Q: What is the target, and where does the binder sit?

A: It is a helix-turn-helix domain from Clostridioides, possibly part of a larger protein. The binder, a nanobody, covers a patch of helices and adjoining loops. Every structure and outcome here is computed; none is measured.

Q: The target sequence is: MKLSKLKELREQKGYTQQTLSTKMGMSIRAYAYKENGQRDFTVEELEQILYYLDINANELLEPHRKID

The starting nanobody is: DVQLVESGGGLVQPGGSLRLSCAASGRTFSTYLMGWFRQAPGKAREFVVAIFWLGYTLDAVSLEGRFTISRDNAKNTVYLQINSLRPEDTAVYYCASSRRVKLTGAEPEETVDYWGQGTLVTVSS

The predicted pose of the binder on its target:
Amino acid sequence: MKLSKLKELREQKGYTQQTLSTKMGMSIRAYAYKENGQRDFTVEELEQILYYLDINANELLEPHRKID
Amino acid sequence: DVQLVESGGGLVQPGGSLRLSCAASGRTFSTYLMGWFRQAPGKAREFVVAIFWLGYTLDAVSLEGRFTISRDNAKNTVYLQINSLRPEDTAVYYCASSRRVKLTGAEPEETVDYWGQGTLVTVSS
Repeated sequence: MKLSKLKELREQKGYTQQTLSTKMGMSIRAYAYKENGQRDFTVEELEQILYYLDINANELLEPHRKID
Repeated sequence: DVQLVESGGGLVQPGGSLRLSCAASGRTFSTYLMGWFRQAPGKAREFVVAIFWLGYTLDAVSLEGRFTISRDNAKNTVYLQINSLRPEDTAVYYCASSRRVKLTGAEPEETVDYWGQGTLVTVSS
């Protein structure tokens, strides 16, 4: 998952980091670290993001990295 | 400790269908992404499809939607339905599970915590 895509998708939904982190039961600091790529989300946290943003998993995650 | 046991592989004709199963033993997998990889002879192992606890699916776009994953959470089992089989689908299919998804720089395979032993699917030419 690319960092700019999560931020873009969250902002398109109209959510601040505070709004989304509160919905997820996560501190805004912890959320910000993970959205910025400094820590990984757990699978449960990613599923919450899919739910609250109402998006497909393929919009959030890119399982194929052809340049890798 | 977690064990993943695949079944359902075999020889099939082009255009046919096959359903693979992966039974997971041990803990409830609500915190794991479950999925399938495959490795054709002489090629690198590649991601096929994955499923979250609530049923969100993550598909490899290059496979054109011919692969459908589902899960039965009560049985701790995931399934792979393969339709319109082609000779190039011949591979060993591996069940995989992962507690985290790397957000940068990692191949999907690198995030896998547990692998099954694999089940061979052969599509006759």

Numbering is sequential along each chain, not an antibody scheme, and each variant builds on the working design, the best so far. What about W53N, Y56I and P108I?

A: In CDR2, Trp53 grazes target Glu47 and Tyr56 packs against Glu47 and Leu50; in CDR3, Pro108 rests on target Pro63. Predicted binding is weaker. Both isoleucines keep those partners and Asn53 adds a backbone hydrogen bond to Glu47, so the contacts don't explain it.

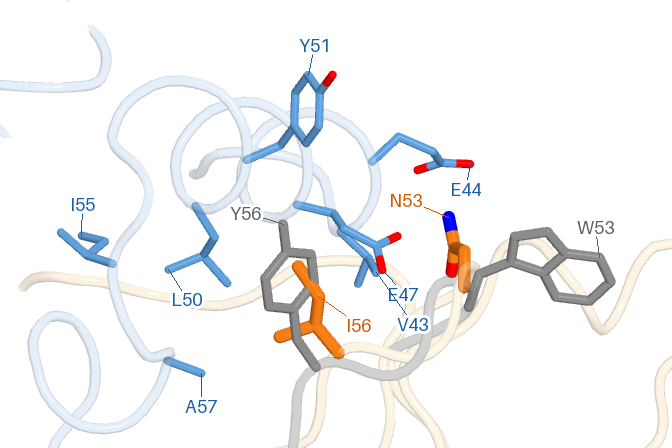
Y56I and W53N near target Glu47 and Leu50, with old side chains gray, new ones orange and target residues blue. Only one of the repeated predictions is pictured each time, with dashes for its possible hydrogen bonds; the text counts only contacts that most of the models share.

Q: And Y56P with R99G?

A: Tyr56 covers target Glu47 and Leu50, while Arg99 bonds backbone to backbone with target Val43. The pair is expected to hurt. Gly99 preserves that bond, but Pro56 reaches only Leu50, perhaps leaving too little surface against the helix.

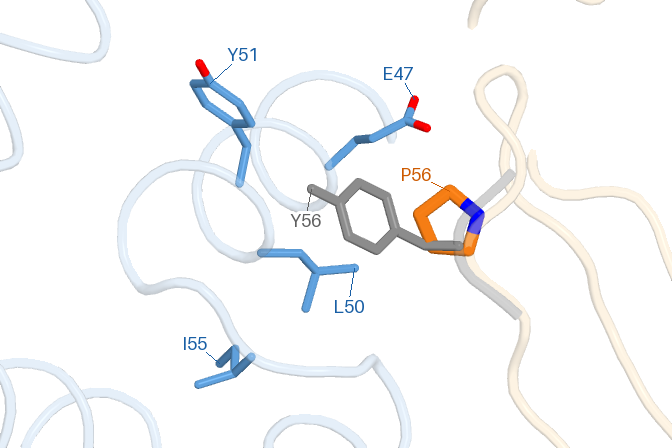
Y56P beside target Glu47 and Leu50.

Q: How do W53A, L54K and P108R fare?

A: Trp53 skims target Glu47, Leu54 packs and backbone-bonds there, and Pro108 touches target Pro63. Predicted affinity increases, making this the working design. Ala53 adds a backbone hydrogen bond to Glu47, Lys54 keeps leucine's contacts, and Arg108 has no steady partner. Binder Val101 gains a backbone bond with target Phe41. Lysine may suit the acidic neighbor, though no substitution is isolated.

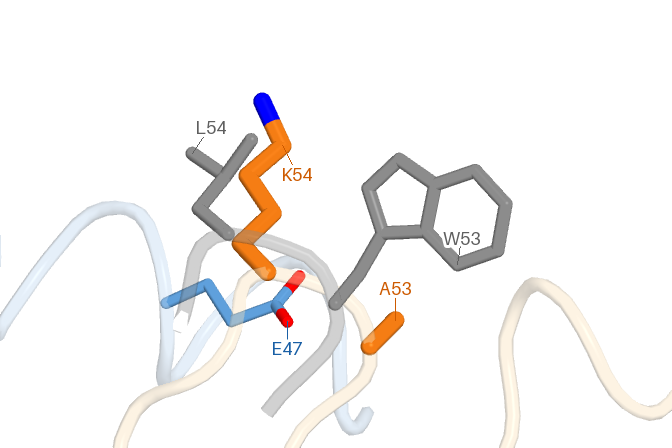
L54K and W53A at target Glu47.

Q: What about A106P and E107N?

A: In CDR3, Ala106 lies on target Leu61, and Glu107 on Pro63 and His64. Predicted binding weakens. Neither replacement holds a steady contact, suggesting this stretch of loop lifts away.

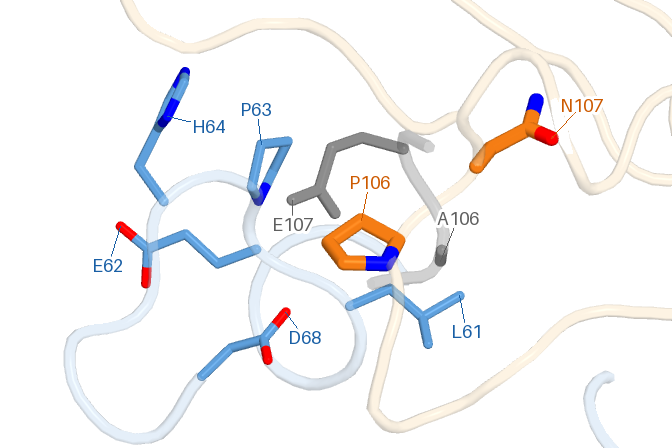
E107N and A106P near target Leu61, Pro63 and His64.

Q: L33D, F52D and E107R?

A: Leu33 brushes target Val43, Phe52 packs against Val43, Leu46, Glu47, Ala57 and Leu61, and Glu107 meets Pro63 and His64. Predicted affinity decreases sharply, and no reliable pose emerges. Burying aspartate in a largely hydrophobic patch is probably costly.

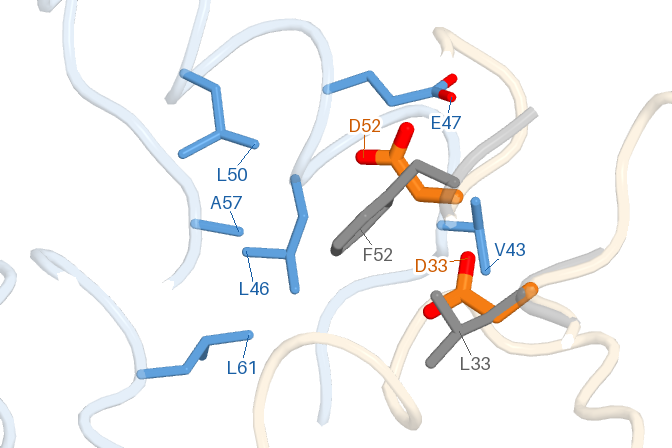
F52D and L33D overlaid on the earlier pose, near target Val43, Leu46 and Leu61.

Q: What happens with L58S and K102E?

A: Leu58 spans target Ala57, Asn58, Leu61 and Pro63; Lys102 forms a salt bridge with target Asp40. Predicted binding is much weaker. Ser58 hydrogen-bonds to Asn58 but packs only on Leu61, and Glu102 puts negative charge beside Asp40. Lost packing and repulsion likely outweigh a new salt bridge from binder Asp59 to target Arg65.

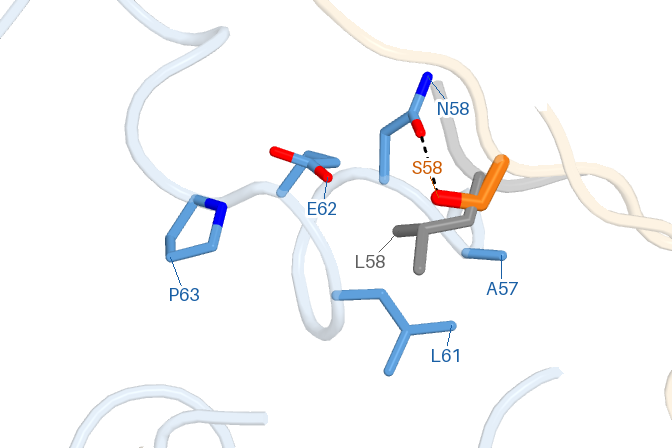
L58S beside target Asn58, Leu61 and Pro63.

Q: And L33V, F52Y and K102R?

A: Leu33 grazes target Val43, Phe52 fills the hydrophobic patch, and Lys102 pairs with target Asp40. These are expected to hurt badly, and the model finds no dependable placement. All are chemically conservative, but tyrosine's hydroxyl may fit poorly among nonpolar side chains.

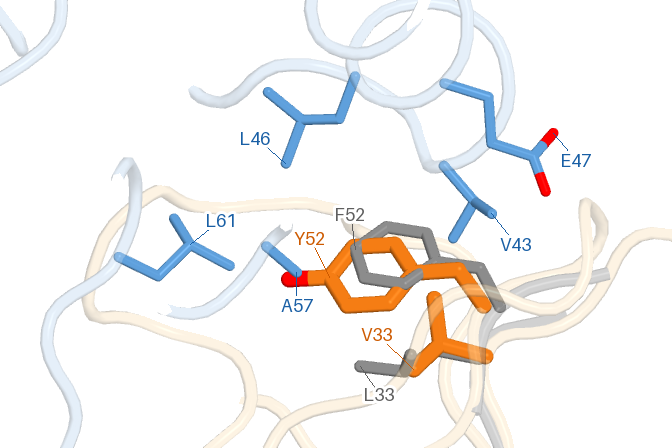
F52Y and L33V overlaid on the earlier pose, near target Val43 and Leu46.

Q: What of D59N, R99L and L103Y?

A: Asp59 backbone-bonds to target Asn58, Arg99 to Val43, and Leu103 nestles among target Ser4, Leu6, Glu35 and Phe41. Predicted affinity decreases. Asn59 keeps its bond, Leu99 loses its own, and Tyr103 moves to target Met1 and Leu3. The ring may not fit leucine's niche, and binder Val101 also loses its bond with Phe41.

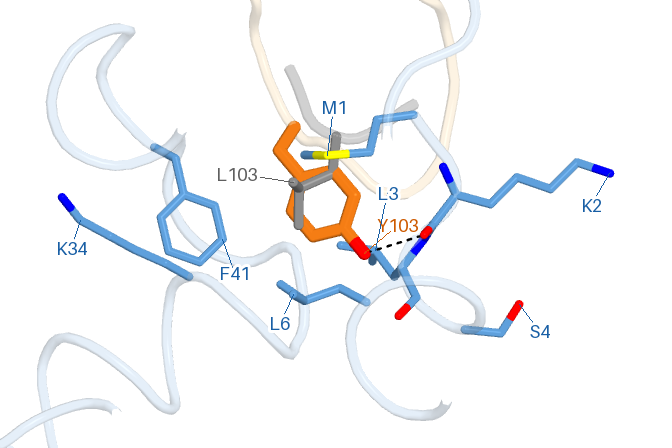
L103Y among target Met1, Leu3, Leu6 and Phe41.

Q: How about T28D and T57I?

A: Thr28 in CDR1 has no steady partner, and Thr57 in CDR2 only skims target Ala57 and Asn58. Predicted binding is stronger, so both join the working design. Asp28 and Ile57 touch no more than the threonines do, leaving the gain unexplained.

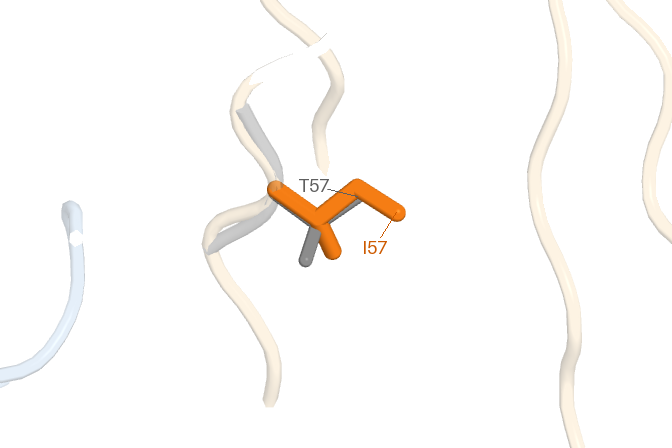
T57I, with no target residue near enough to draw.

Q: F52M, R99F and T104E?

A: Phe52 sits on target Val43, Leu46, Glu47 and Leu61; Arg99 brushes Thr42 and Val43, and Thr104 brushes Lys2. Predicted affinity falls steeply. Met52 trades Leu61 for Leu50, Phe99 packs on Thr42 and backbone-bonds to Val43, and Glu104 meets Met1. Binder Ala106 and Glu107 lose their contacts. Flexible methionine may replace a flat ring poorly.

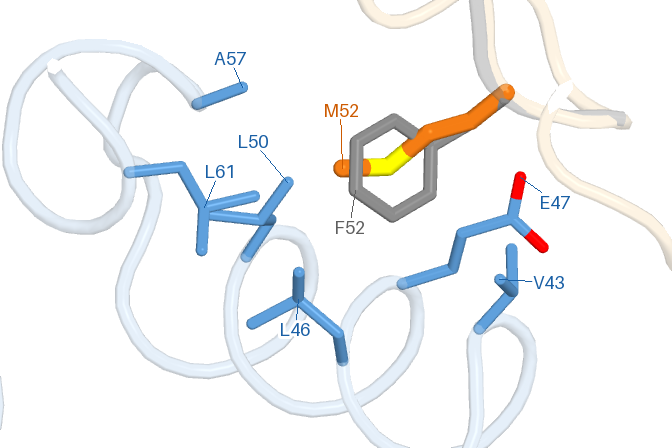
F52M near target Leu46, Leu50 and Leu61.

Q: What do T31F, S98R and L103V do?

A: Thr31 and Ser98 lightly touch target Val43, while Leu103 occupies its niche by target Phe41. The set is expected to hurt. Phe31 gains target Glu44, which also forms a salt bridge with binder Arg99, and Arg98 still only grazes Val43. Val103 retains just Phe41, probably being too short to fill the space.

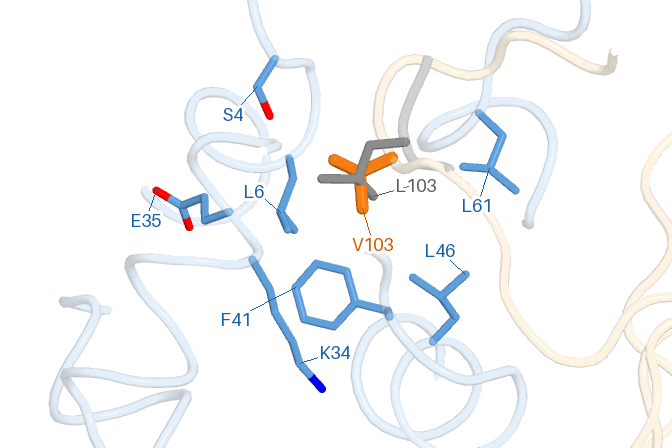
L103V near target Ser4, Leu6, Glu35 and Phe41.

Q: And K102P with R108L?

A: Lys102 pairs with target Asp40, and Arg108 has no regular contact. Predicted binding is weaker, and the pose shifts. Pro102 backbone-bonds to target Met1 and Leu108 packs on Pro63, apparently not making up for the lost salt bridge.

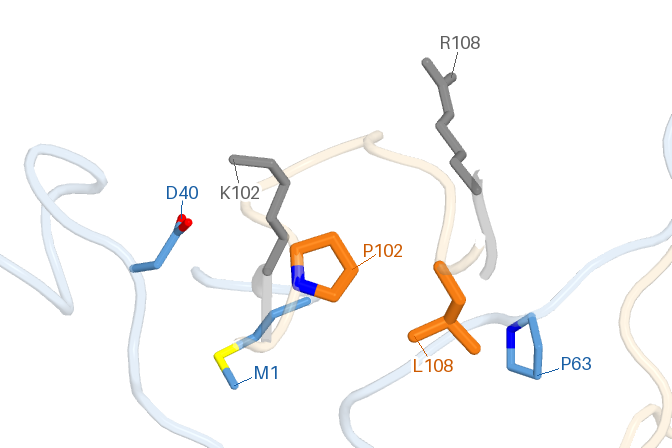
K102P and R108L with target Met1, Asp40 and Pro63.

Q: T104D and G105M?

A: Thr104 skims target Lys2; Gly105 touches nothing consistently. Predicted affinity decreases. Asp104 grazes target Met1 and Met105 grazes His64, which explains little, though the loop may need glycine's flexibility.

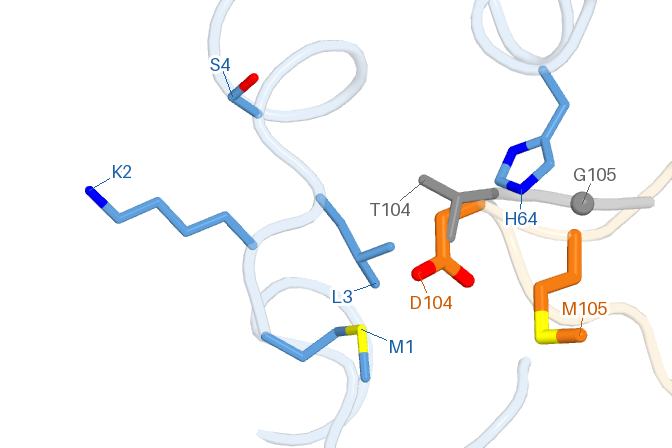
T104D and G105M near target Met1, Lys2 and His64.

Q: What about L33E and T104W?

A: Leu33 and Thr104 make only glancing contact, with target Val43 and Lys2 respectively. Predicted binding is far weaker, with no trustworthy pose. Charge at binder position 33 or bulk at 104 could disturb the loops, but the two can't be separated.

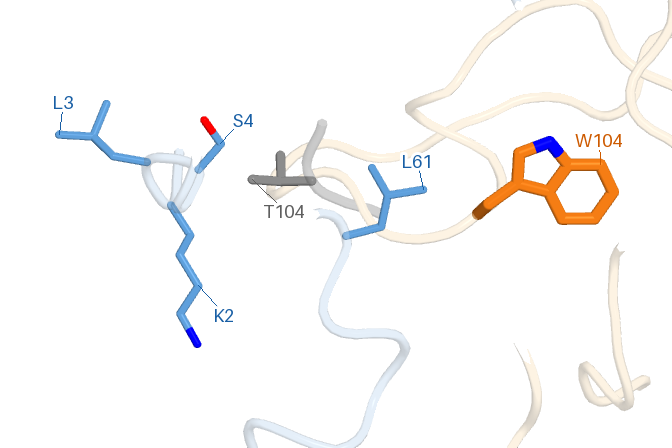
T104W overlaid on the earlier pose, near target Lys2, Leu3 and Ser4.

Q: How do T31S, G105M and T111K compare?

A: Thr31 brushes target Val43, while Gly105 and Thr111 lack steady partners. They are expected to hurt. Ser31 still brushes Val43, Met105 skims target Met1 and Arg65, and Lys111 stays free. The pose moves and binder Lys102 loses its salt bridge, possibly because replacing glycine reshapes CDR3.

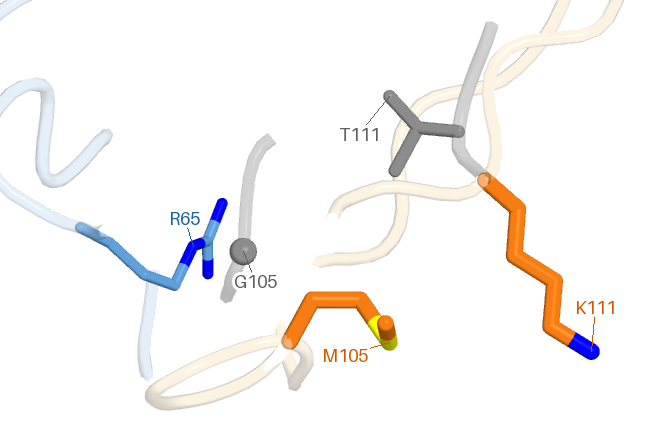
G105M and T111K with target Arg65.

Q: And K102P with G105M?

A: Lys102 holds target Asp40; Gly105 has no steady contact. Predicted affinity goes down. Pro102 merely grazes Asp40 and Leu61. Met105 packs on target Pro63 and His64, but binder Ala106 and Glu107 let go, so methionine seems to displace existing packing while the salt bridge disappears.

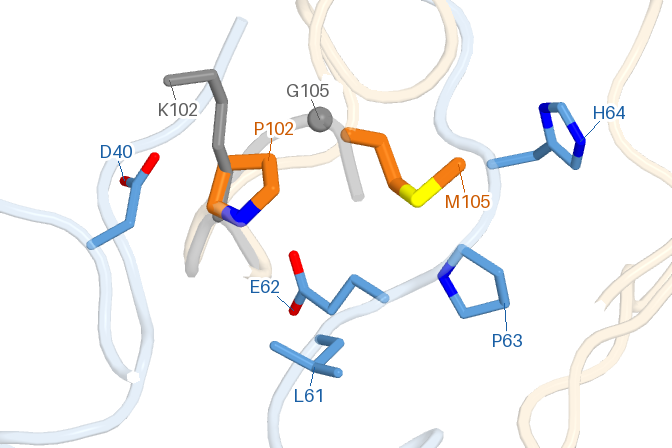
K102P and G105M near target Asp40, Pro63 and His64.

Q: What of R100P and L103K?

A: Arg100 hydrogen-bonds to target Asp40's backbone and packs on Asp40 and Thr42, despite like charges nearby at Lys34 and Arg39. Leu103 sits in its niche. Predicted binding weakens greatly, and no pose is convincing. Proline may distort the loop, and lysine would bring charge against target Leu6 and Phe41.

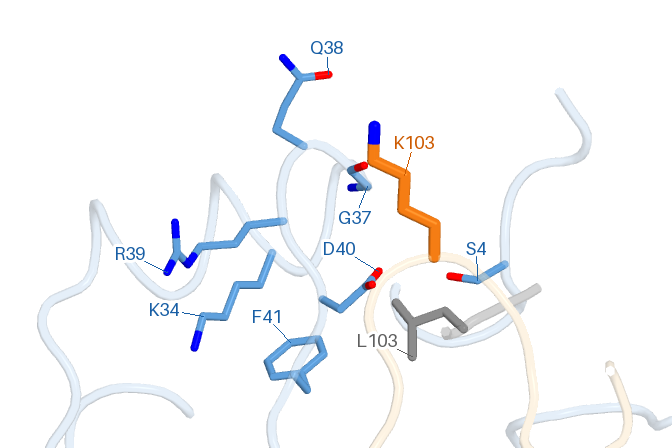
L103K overlaid on the earlier pose, near target Ser4, Lys34 and Phe41.

Q: F52Y, I57Y and L103Y?

A: Phe52 covers the hydrophobic patch, Ile57 skims target Ala57 and Asn58, and Leu103 packs by target Leu6 and Phe41. The combination is expected to hurt severely, leaving the placement uncertain. As earlier variants suggest, positions 52 and 103 may both lack room for tyrosine.

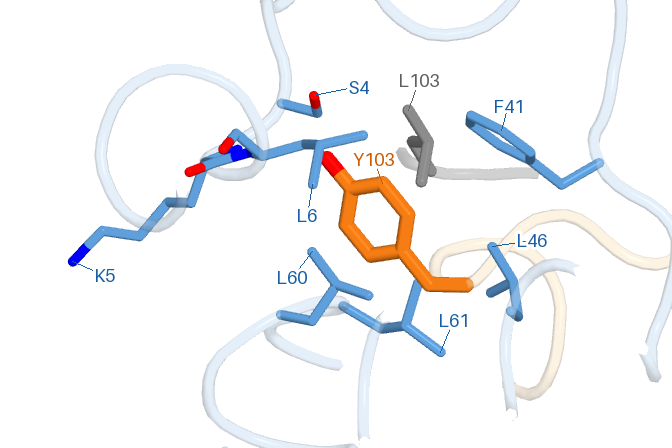
L103Y overlaid on the earlier pose, near target Leu6, Phe41 and Leu46.

Q: And V101W with T104L?

A: Val101 backbone-bonds with target Phe41 and packs on Leu46 and Leu61; Thr104 grazes target Lys2. Predicted affinity decreases. The pose shifts, Trp101 keeps only Leu46, and Leu104 has no steady partner. Tryptophan's bulk probably pushes the paired backbones apart.

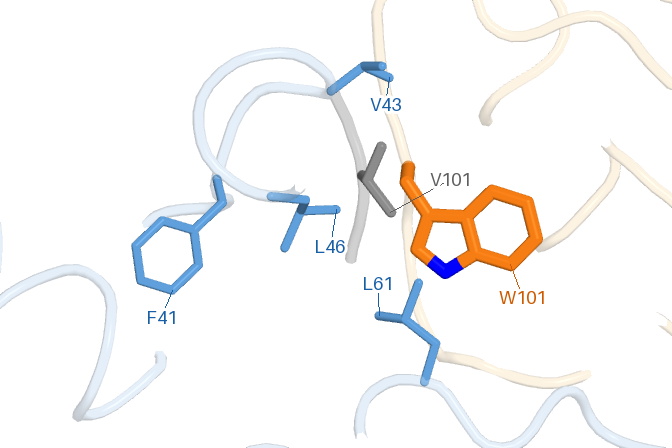
V101W near target Phe41, Leu46 and Leu61.

Q: Which design is best overall?

A: The one carrying T28D, W53A, L54K, T57I and P108R. Its predicted binding is much stronger than the starting nanobody's, with moderate confidence in the interface.

Its sequence is: DVQLVESGGGLVQPGGSLRLSCAASGRDFSTYLMGWFRQAPGKAREFVVAIFAKGYILDAVSLEGRFTISRDNAKNTVYLQINSLRPEDTAVYYCASSRRVKLTGAEREETVDYWGQGTLVTVSS

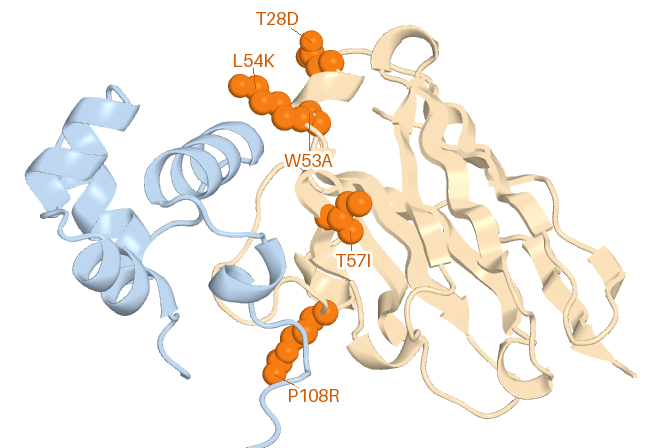
The final complex, with the target pale blue, the binder pale orange and side chains that differ from the start as orange spheres.

Q: What does this target want from a binder?

A: The predictions favor well-fitted hydrophobic side chains: binder Phe52 on target Val43, Leu46 and Leu61, Leu58 by Leu61 and Pro63, compact Val101 on Leu46 and Leu61, and Leu103 between Leu6 and Phe41. Binder Tyr56 covers target Glu47 and Leu50, while Ala106 and Glu107 rest on Leu61 and Pro63.

They also favor polar anchors: binder Ala53 and Lys54 backbone-bonded to target Glu47, Asp59 bonded to Asn58, Val101 paired with Phe41's backbone, and positively charged Arg100 and Lys102 at Asp40.

They disfavor replacing binder Phe52, resizing or charging Leu103, removing Lys102, acids at 33, and bulk at 101 or 105. Because substitutions come in groups, these preferences are inferences, firmest where several variants agree.